# Mutations in a minibinder against a Tsukamurella protein

The target was a pyridoxamine 5'-phosphate oxidase family protein from Tsukamurella, possibly a single domain of it.

Target sequence: MREEVKMLGSTDTKTLTSDQAWIQLAAENLGRLITSTEDGDVEIFPINYIRLSDVIMLRTESGTKLSTIATFPTVIFEVDHQDLENRSAWSVVVHATAHIVSNDWARRLASSCGLHPIAAPYGRDIVVLTPSSLSGRTFGTDRAQTGRPHPDDTSETDTKGQTLS

Starting minibinder: MARRRRRGRRRKLTPEEREELLDDGRFIARILMTTDNPELRRIGREYIEEVDEAPDEELEDIIEDMVEEVARVLA

Predicted structure:
């Protein structure tokens, strides 16, 4: 029987404070925007973002996404990250109201703030999400070091998982 | 801040377009005031008052000046 089995199965979920959730949001650039549609369905759009103070700025292709947001501006935004080396992860869910800014100076401002589309021709319009709530969680084995030794008996092989950062 | 550039070159705005620009300018300036970058905070603070009191014919120029200053800071 291997004692390491208990380390694997004991994943704790902890709640992030708002400040901690904002710190995590500032560290990533890709999230998921969740919108309601006129038919009552839900759509999910992977989308680049930046955190700017207490808001989230997106660039998006116009058309269907923008008309959906204009009609149903209450949205959800989600970001997560995994650290495979340390067997941990976090997620942040943001409930927000979307504000569309559709003019040339807003596009220039977004570019100046480092919000660039991943693939052209992404996003002519800027959407700013003003959060009404953030809820963040971390997942991990905070007692994975029971006994303090590394699972492999060689601490030099415990490198960070090469995450997407 | 009394920078007046490109005055009178703008298309005539409808009242709705004008109100939208004022709201957008206010919104952006407030965001800048709350960033971690002290130069962006200064720009936002200076422009929030200017945008709030702008005559309609100056509004676009004031917002563009704000955007140009942000671009300079981030360049």
């Amino acid at each position: 029987m291997r004692e390491e089995v208990k380390m694997l199965g004991s994943t704790d979920t902890k709640t992030l404070t708002s400040d901690q959730a904002w710190i995590q949001l500032a560290a990533e650039n890709l999230g998921r925007l969740i919108t309601s549609t006129e038919d009552g369905d839900v759509e999910i759009f992977p989308i680049n973002y930046i955190r700017l103070s207490d808001v989230i700025m997106l660039r998006t292709e116009s058309g269907t996404k923008l008309s959906t947001i204009a009609t149903f501006p209450t949205v959800i935004f989600e970001v997560d990250h995994q650290d495979l080396e340390n067997r941990s992860a976090w997620s942040v869910v943001v409930h927000a109201t979307a504000h569309i800014v559709s003019n040339d100076w807003a596009r220039r401002l977004a570019s100046s703030c480092g919000l660039h589309p991943i693939a052209a021709p992404y996003g002519r319009d800027i959407v700013v999400l003003t959060p009404s709530s953030l809820s963040g969680r971390t997942f991990g084995t905070d007692r994975a070091q029971t006994g303090r030794p590394h699972p492999d008996d060689t601490s030099e092989t415990d490198t960070k998982g090469q995450t997407l950062s | 801040m009394a920078r007046r550039r490109r005055r009178g070159r703008r298309r005539k705005l409808t009242p709705e377009e004008r109100e939208e620009l004022l709201d957008d300018g206010r919104f952006i300036a407030r965001i800048l005031m709350t960033t971690d970058n002290p130069e962006l905070r200064r720009i936002g603070r200076e422009y929030i008052e200017e945008v709030d009191e702008a005559p309609d014919e100056e509004l676009e120029d004031i917002i563009e000046d704000m955007v140009e200053e942000v671009a300079r800071v981030l360049a």

All structures and outcomes here were computed, so each verdict is a prediction and none is a measurement.

## G to V at position 25, F to L at position 27

Placing V25 and L27 in binder helix 1 left predicted affinity about the same. Neither this variant nor the start could be placed reliably on the target, so there were no contacts to compare. The start remained the working design.

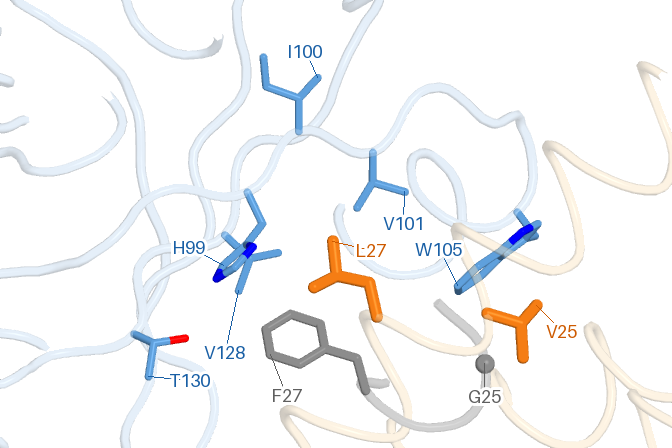
Binder positions 25 (G to V) and 27 (F to L) near target H99, V101 and W105, with old side chains gray, new ones orange and target residues blue. Each close-up shows one of several predicted models, with close polar atoms joined by dashes; the text counts only contacts that most of the models share.

## V to W at position 67

Replacing V67 of binder helix 3 with W was predicted to diminish binding. The binding mode stayed uncertain, leaving the decrease unexplained, and V was kept.

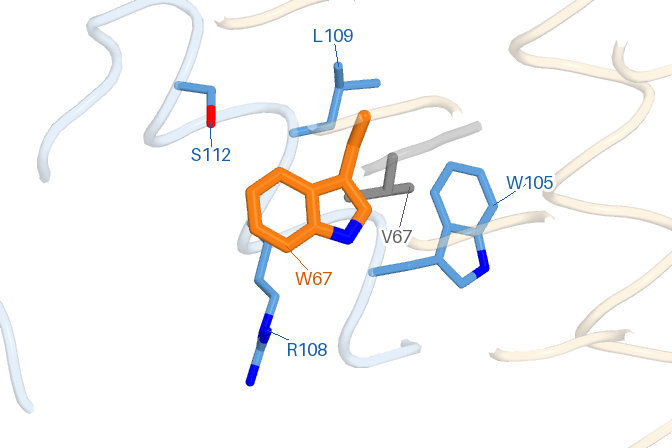
V to W at binder position 67, with target W105, R108 and L109.

## F to R at position 27, E to R at position 46

With R27 in binder helix 1 and R46 in helix 2, predicted affinity was essentially unchanged. In this model R27 rested against target V101, while R46 found no lasting partner. Neither mutation was retained.

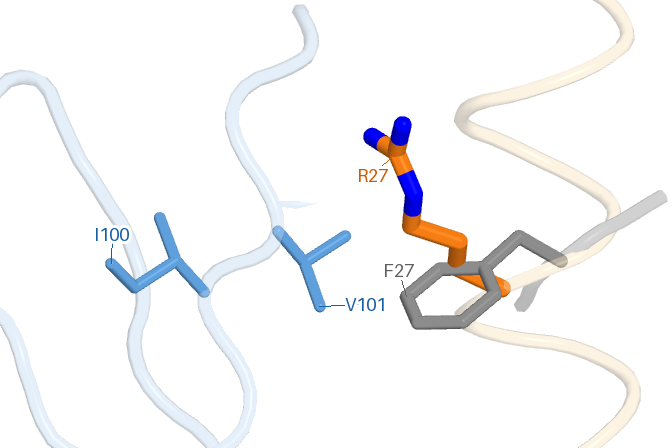
F to R at binder position 27 beside target I100 and V101, with the old binder superposed on the new pose.

## T to E at position 35, V to L at position 67

Predicted affinity decreased when the binder took E35 in a loop and L67 in helix 3. With no trustworthy arrangement to inspect, neither mutation could be singled out, and both were dropped.

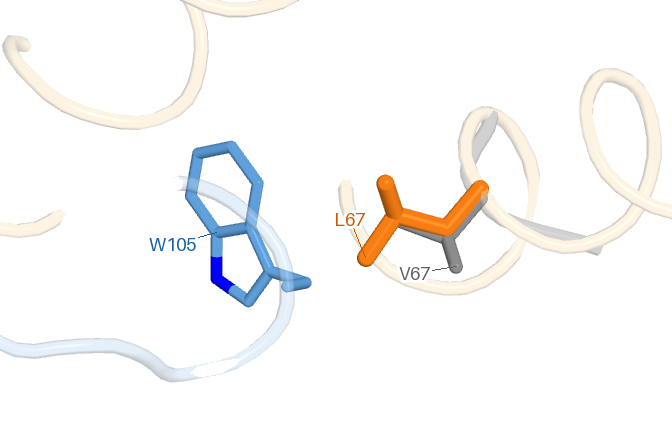
V to L at binder position 67 near target W105, with the old binder superposed on the new pose.

## D to Y at position 24

Exchanging D24 of binder helix 1 for Y was predicted to diminish binding. An aromatic ring replaced a small acid, but the placement was again too uncertain to suggest a cause. D stayed.

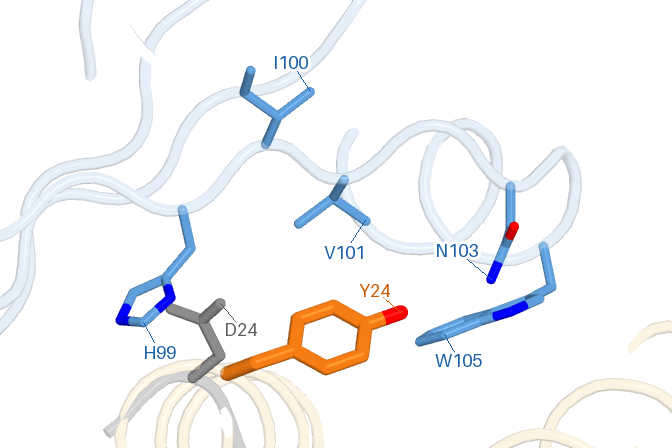
D to Y at binder position 24 near target H99, N103 and W105, with the old binder superposed on the new pose.

## L to F at position 32, T to H at position 34, A to E at position 71

Together, F32 and H34 in binder helix 1 and E71 in helix 3 were predicted to boost binding. The previously ill-defined complex now had a clear arrangement. F32 lay against target L52, L109 and C113, a nonpolar patch joining a strand and a helix. H34 made a backbone hydrogen bond to target loop residue S53, and E71 formed a salt bridge with target R108, which alanine could not do.

Both the ring and the acid suited their surroundings, although this variant could not apportion the gain. It became the working design.

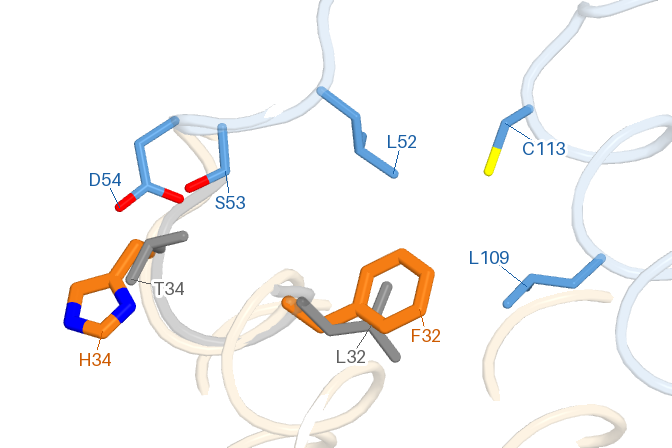
L to F at binder position 32 and T to H at position 34, with target L52, S53, L109 and C113.

## V to T at position 67

Predicted affinity fell with T in place of binder V67. Threonine still touched target W105, but binder F32 lost contact with target C113. T resembles V in shape, with a hydroxyl in place of a methyl, so its polarity may have been a poor match for the tryptophan ring. V was retained.

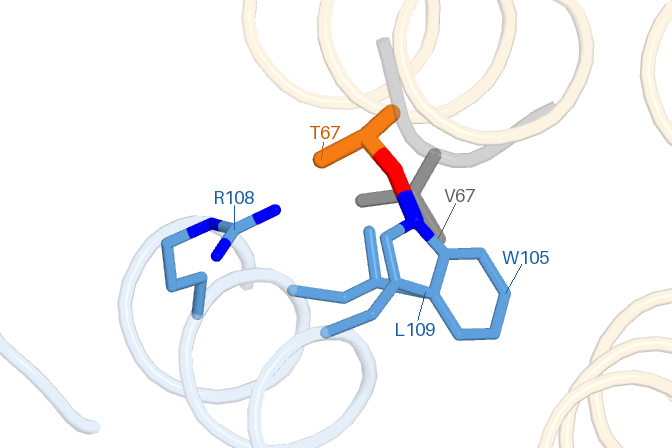
V to T at binder position 67, with target W105, R108 and L109.

## I to F at position 63, V to F at position 70, E to K at position 71

Introducing F63, F70 and K71 along binder helix 3 was predicted to diminish binding sharply. The model no longer settled on an arrangement. Previously, I63 had met target W105, V70 had met target L109, and E71 had paired with target R108. Crowding by the rings and reversal of the charge were both plausible causes. The variant was discarded.

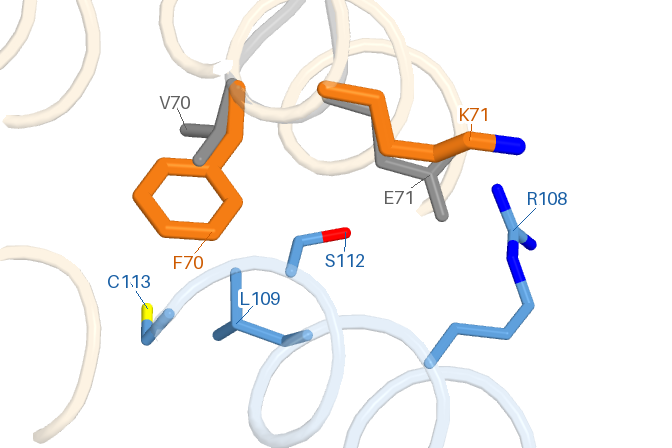
V to F at binder position 70 and E to K at position 71 near target R108, L109 and S112, superposed on the earlier pose.

## E to K at position 71

On its own, K in place of binder E71 decreased predicted affinity. The salt bridge to target R108 was no longer possible, and the binder's placement became unreliable. This suggested that the acid helped anchor helix 3, whereas lysine would face a like charge. The decrease was smaller than in the preceding variant, implying that the phenylalanines there had added a cost. E71 stayed.

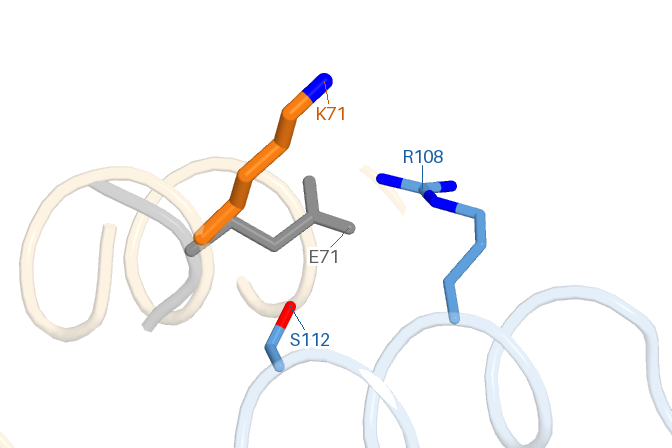
E to K at binder position 71 near target R108 and S112, superposed on the earlier pose.

## E to K at position 68

Changing E68 of binder helix 3 to K had little effect on predicted affinity. Both side chains only grazed target R108, which may explain why this charge reversal was tolerated. Elsewhere, binder L21 reached target W105 and E71 gained a hydrogen bond to target S112, while binder F32 and L74 lost contact with target C113 and S112, respectively. The mutation was not adopted.

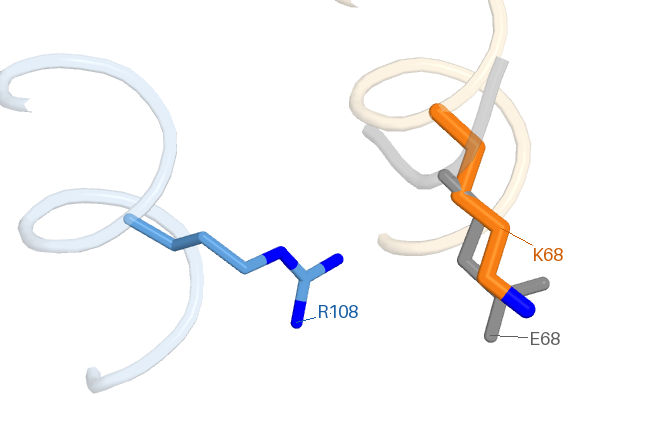
E to K at binder position 68, with target R108.

## D to V at position 24, I to L at position 31, E to N at position 71

A large decrease in predicted affinity followed the introduction of V24 and L31 in binder helix 1 and N71 in helix 3. No dependable complex emerged. D24 had hydrogen bonded to target H99 and touched W105, while I31 had nestled against target L52 and V55 and made a backbone hydrogen bond to S53.

Valine lacked the hydrogen-bonding side chain, leucine altered the branching, and asparagine lacked the charge to pair with target R108. Their separate costs were unknown, and all were rejected.

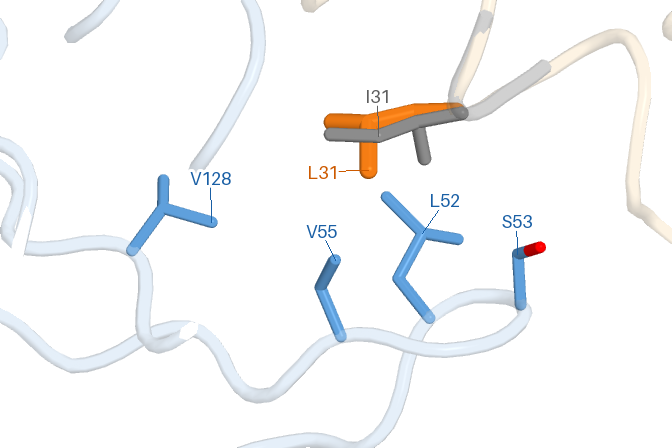
I to L at binder position 31 near target L52, S53 and V55, superposed on the earlier pose.

## H to Q at position 34

Substituting Q for binder H34 was predicted to diminish binding. The backbone hydrogen bond to target S53 disappeared, and glutamine only brushed target D54. Binder E71 gained a hydrogen bond to target S112, but binder I28, F32 and L74 lost their respective contacts with target L109, C113 and S112. Such scattered losses suggested a shift in how the binder sat. H was kept.

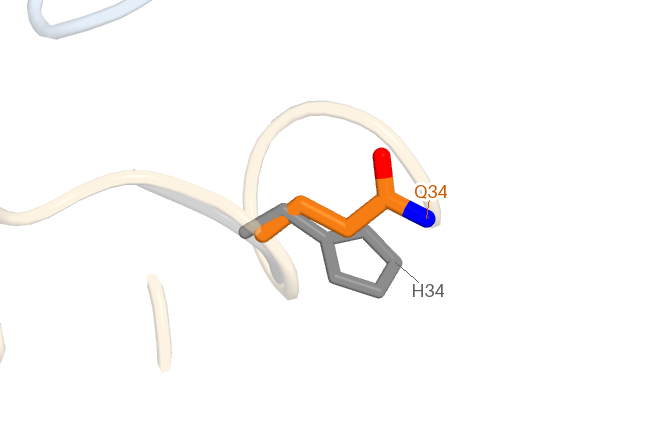
H to Q at binder position 34, with the old binder superposed on the new pose and no target residue close enough to draw.

## D to E at position 24

Lengthening binder D24 to E lowered predicted affinity. Contact with target W105 persisted, but the hydrogen bond moved from target H99 to N103. Binder T35 gained contact with target S53, while binder I28 and F32 came away from target L109 and C113. As the charge was unchanged, the short reach of aspartate probably mattered, and it was retained.

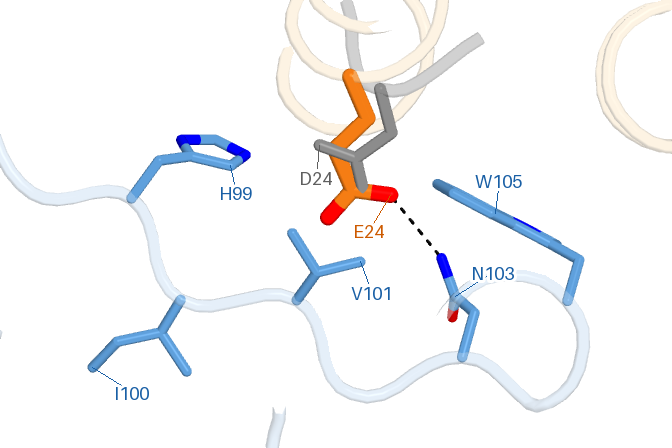
D to E at binder position 24, with target H99, N103 and W105.

## I to G at position 31, E to L at position 68, E to F at position 71

The combination of G31 in binder helix 1 with L68 and F71 in helix 3 was predicted to diminish binding greatly. The binder's position became uncertain. Glycine removed the side chain that had covered target L52 and V55 and may have loosened the helix, while the other mutations removed the acids near target R108. Any of these could have contributed, and none was carried forward.

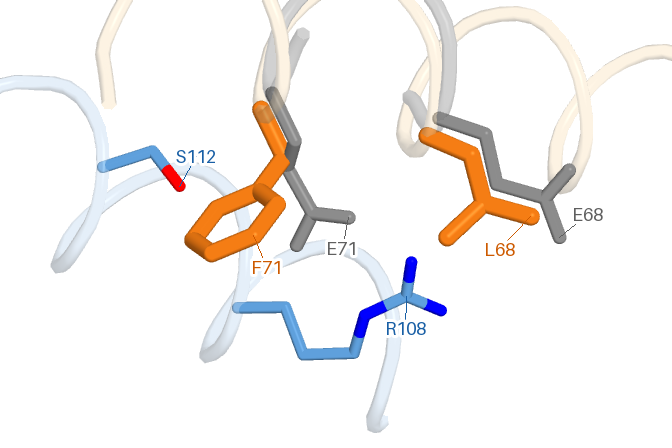
E to L at binder position 68 and E to F at position 71 near target R108 and S112, superposed on the earlier pose.

## E to D at position 68

Predicted affinity increased when binder E68 was shortened to D. Where glutamate had only skimmed target R108, aspartate formed a salt bridge. Binder V67 also gained contact with that arginine, and E71 hydrogen bonded to target S112. The shorter side chain apparently held its carboxylate in a better place, which would explain why D helped although E and K had been interchangeable. D68 joined the working design.

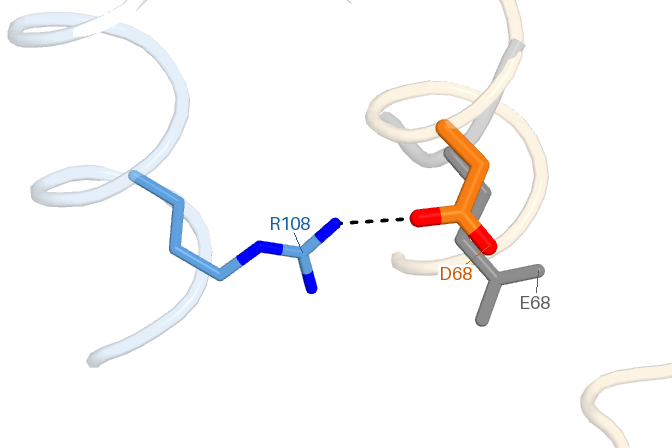
E to D at binder position 68, with target R108.

## G to S at position 25, F to W at position 27, I to T at position 28

With S25, W27 and T28 in binder helix 1, predicted affinity decreased steeply. The complex lost its defined arrangement. G25 had had no consistent partner, but F27 had lain against target H99 and V128, and I28 against target W105 and L109. A bulkier ring or a smaller, polar residue may have spoiled this fit, though no mutation was isolated. The variant was set aside.

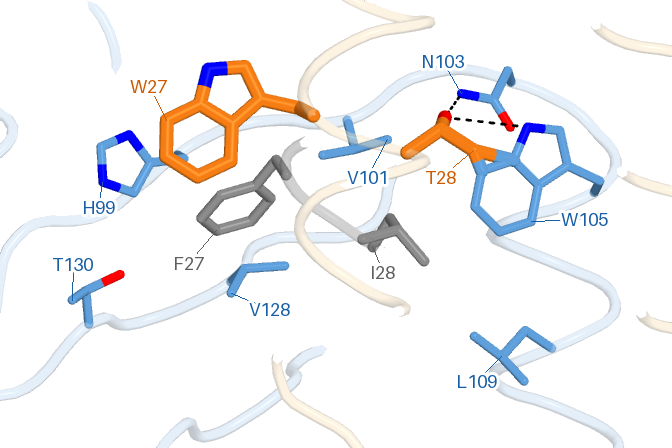
F to W at binder position 27 and I to T at position 28, with target H99, W105, L109 and V128.

## H to T at position 34, T to F at position 35

Restoring T34 at the end of binder helix 1 and placing F35 in the adjoining loop was predicted to boost binding. T34 kept the backbone hydrogen bond to target S53 and added another to the same residue. F35 settled against target L52 and S53, where threonine had hardly reached S53, although binder F32 lost contact with L52. The hydroxyl, the larger nonpolar surface or both may have helped, and the pair entered the working design.

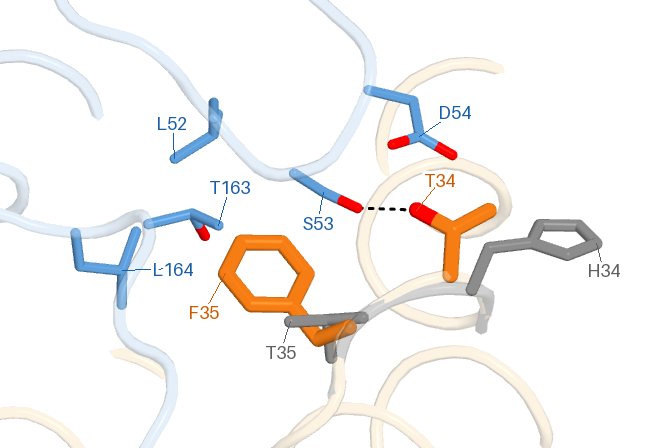
H to T at binder position 34 and T to F at position 35 near target L52, S53 and L164, with the old binder superposed on the new pose.

## M to F at position 66

F in place of M66 in binder helix 3 raised predicted affinity. Methionine had made no persistent contact with the target, whereas phenylalanine reached target L109. The rigid ring probably extended the nonpolar cover over this leucine, which binder V70 had also touched. F66 was carried forward.

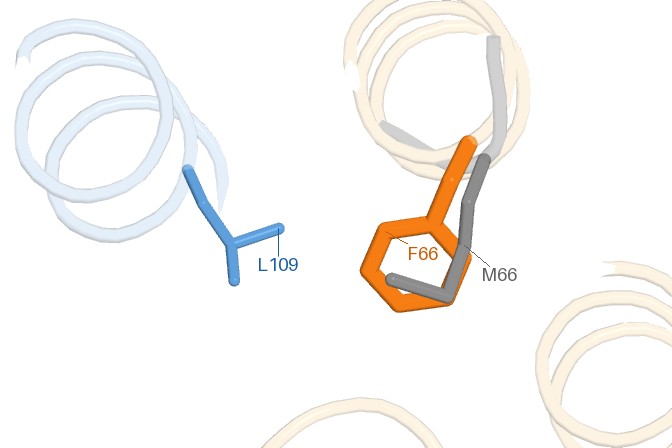
M to F at binder position 66, with target L109.

## D to P at position 36, I to L at position 63

Putting P36 in the binder loop and L63 in helix 3 was predicted to diminish binding. Proline gave up the contact D36 had made with target S165. L63 still met target W105, but binder L21 lost that residue and F66 lost target L109. A constrained loop or altered branching might have disturbed the fit, and neither mutation was kept.

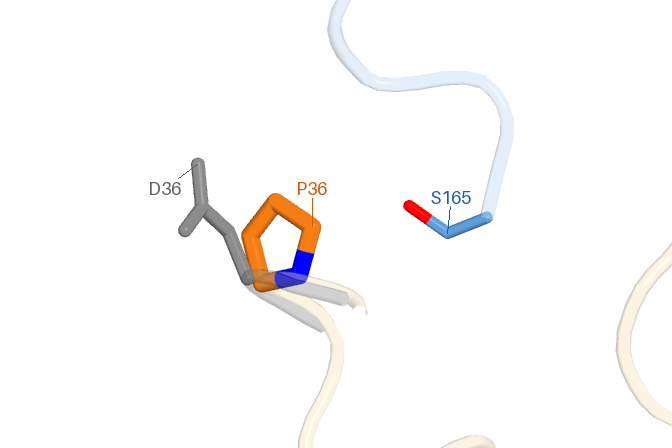
D to P at binder position 36, with target S165.

## The final design

The best design overall was the variant that introduced F66. It differed from the start by F32, F35, F66, D68 and E71, had a confidently modelled interface, and was predicted to bind far more strongly.

Final minibinder: MARRRRRGRRRKLTPEEREELLDDGRFIARIFMTFDNPELRRIGREYIEEVDEAPDEELEDIIEDFVDEVERVLA

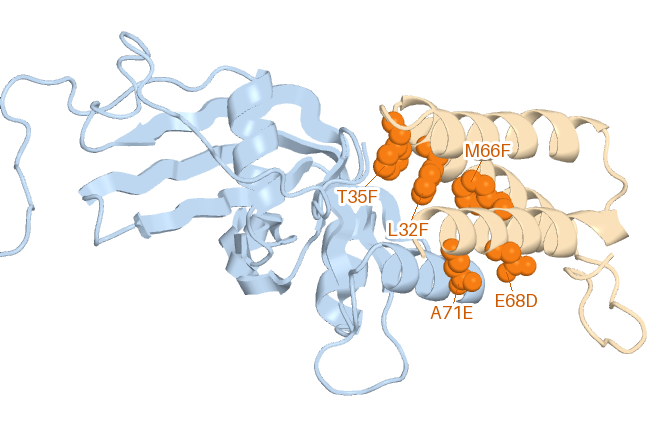
The final complex, with the target pale blue, the binder pale orange and side chains that differ from the start as orange spheres.

## What the target wants from a binder

The predictions favored nonpolar cover over the target helix bearing W105 and L109. Binder L21, I28, I63 and V67 met W105, while F32, F66, V67 and V70 met L109, and L74 reached target C113. On the neighboring target strands, binder F27 covered H99 and V128, I31 covered L52 and V55, and F32 and F35 also touched L52. F35 extended to target L164 and S165. Among the added rings, only F66 was tested alone.

For polar contacts, the predictions favored acids at binder positions 68 and 71 facing target R108, with the shorter D at 68. They also preferred D at position 24, toward target H99, and the pairing of T34 with F35 beside target S53.

The single mutations to avoid, by prediction, were K at binder position 71, E or Y at 24, T or W at 67, and Q at 34. The largest predicted losses came from altering several interface residues together, so the individual requirements at positions 27, 28, 31, 63 and 70 remained less certain.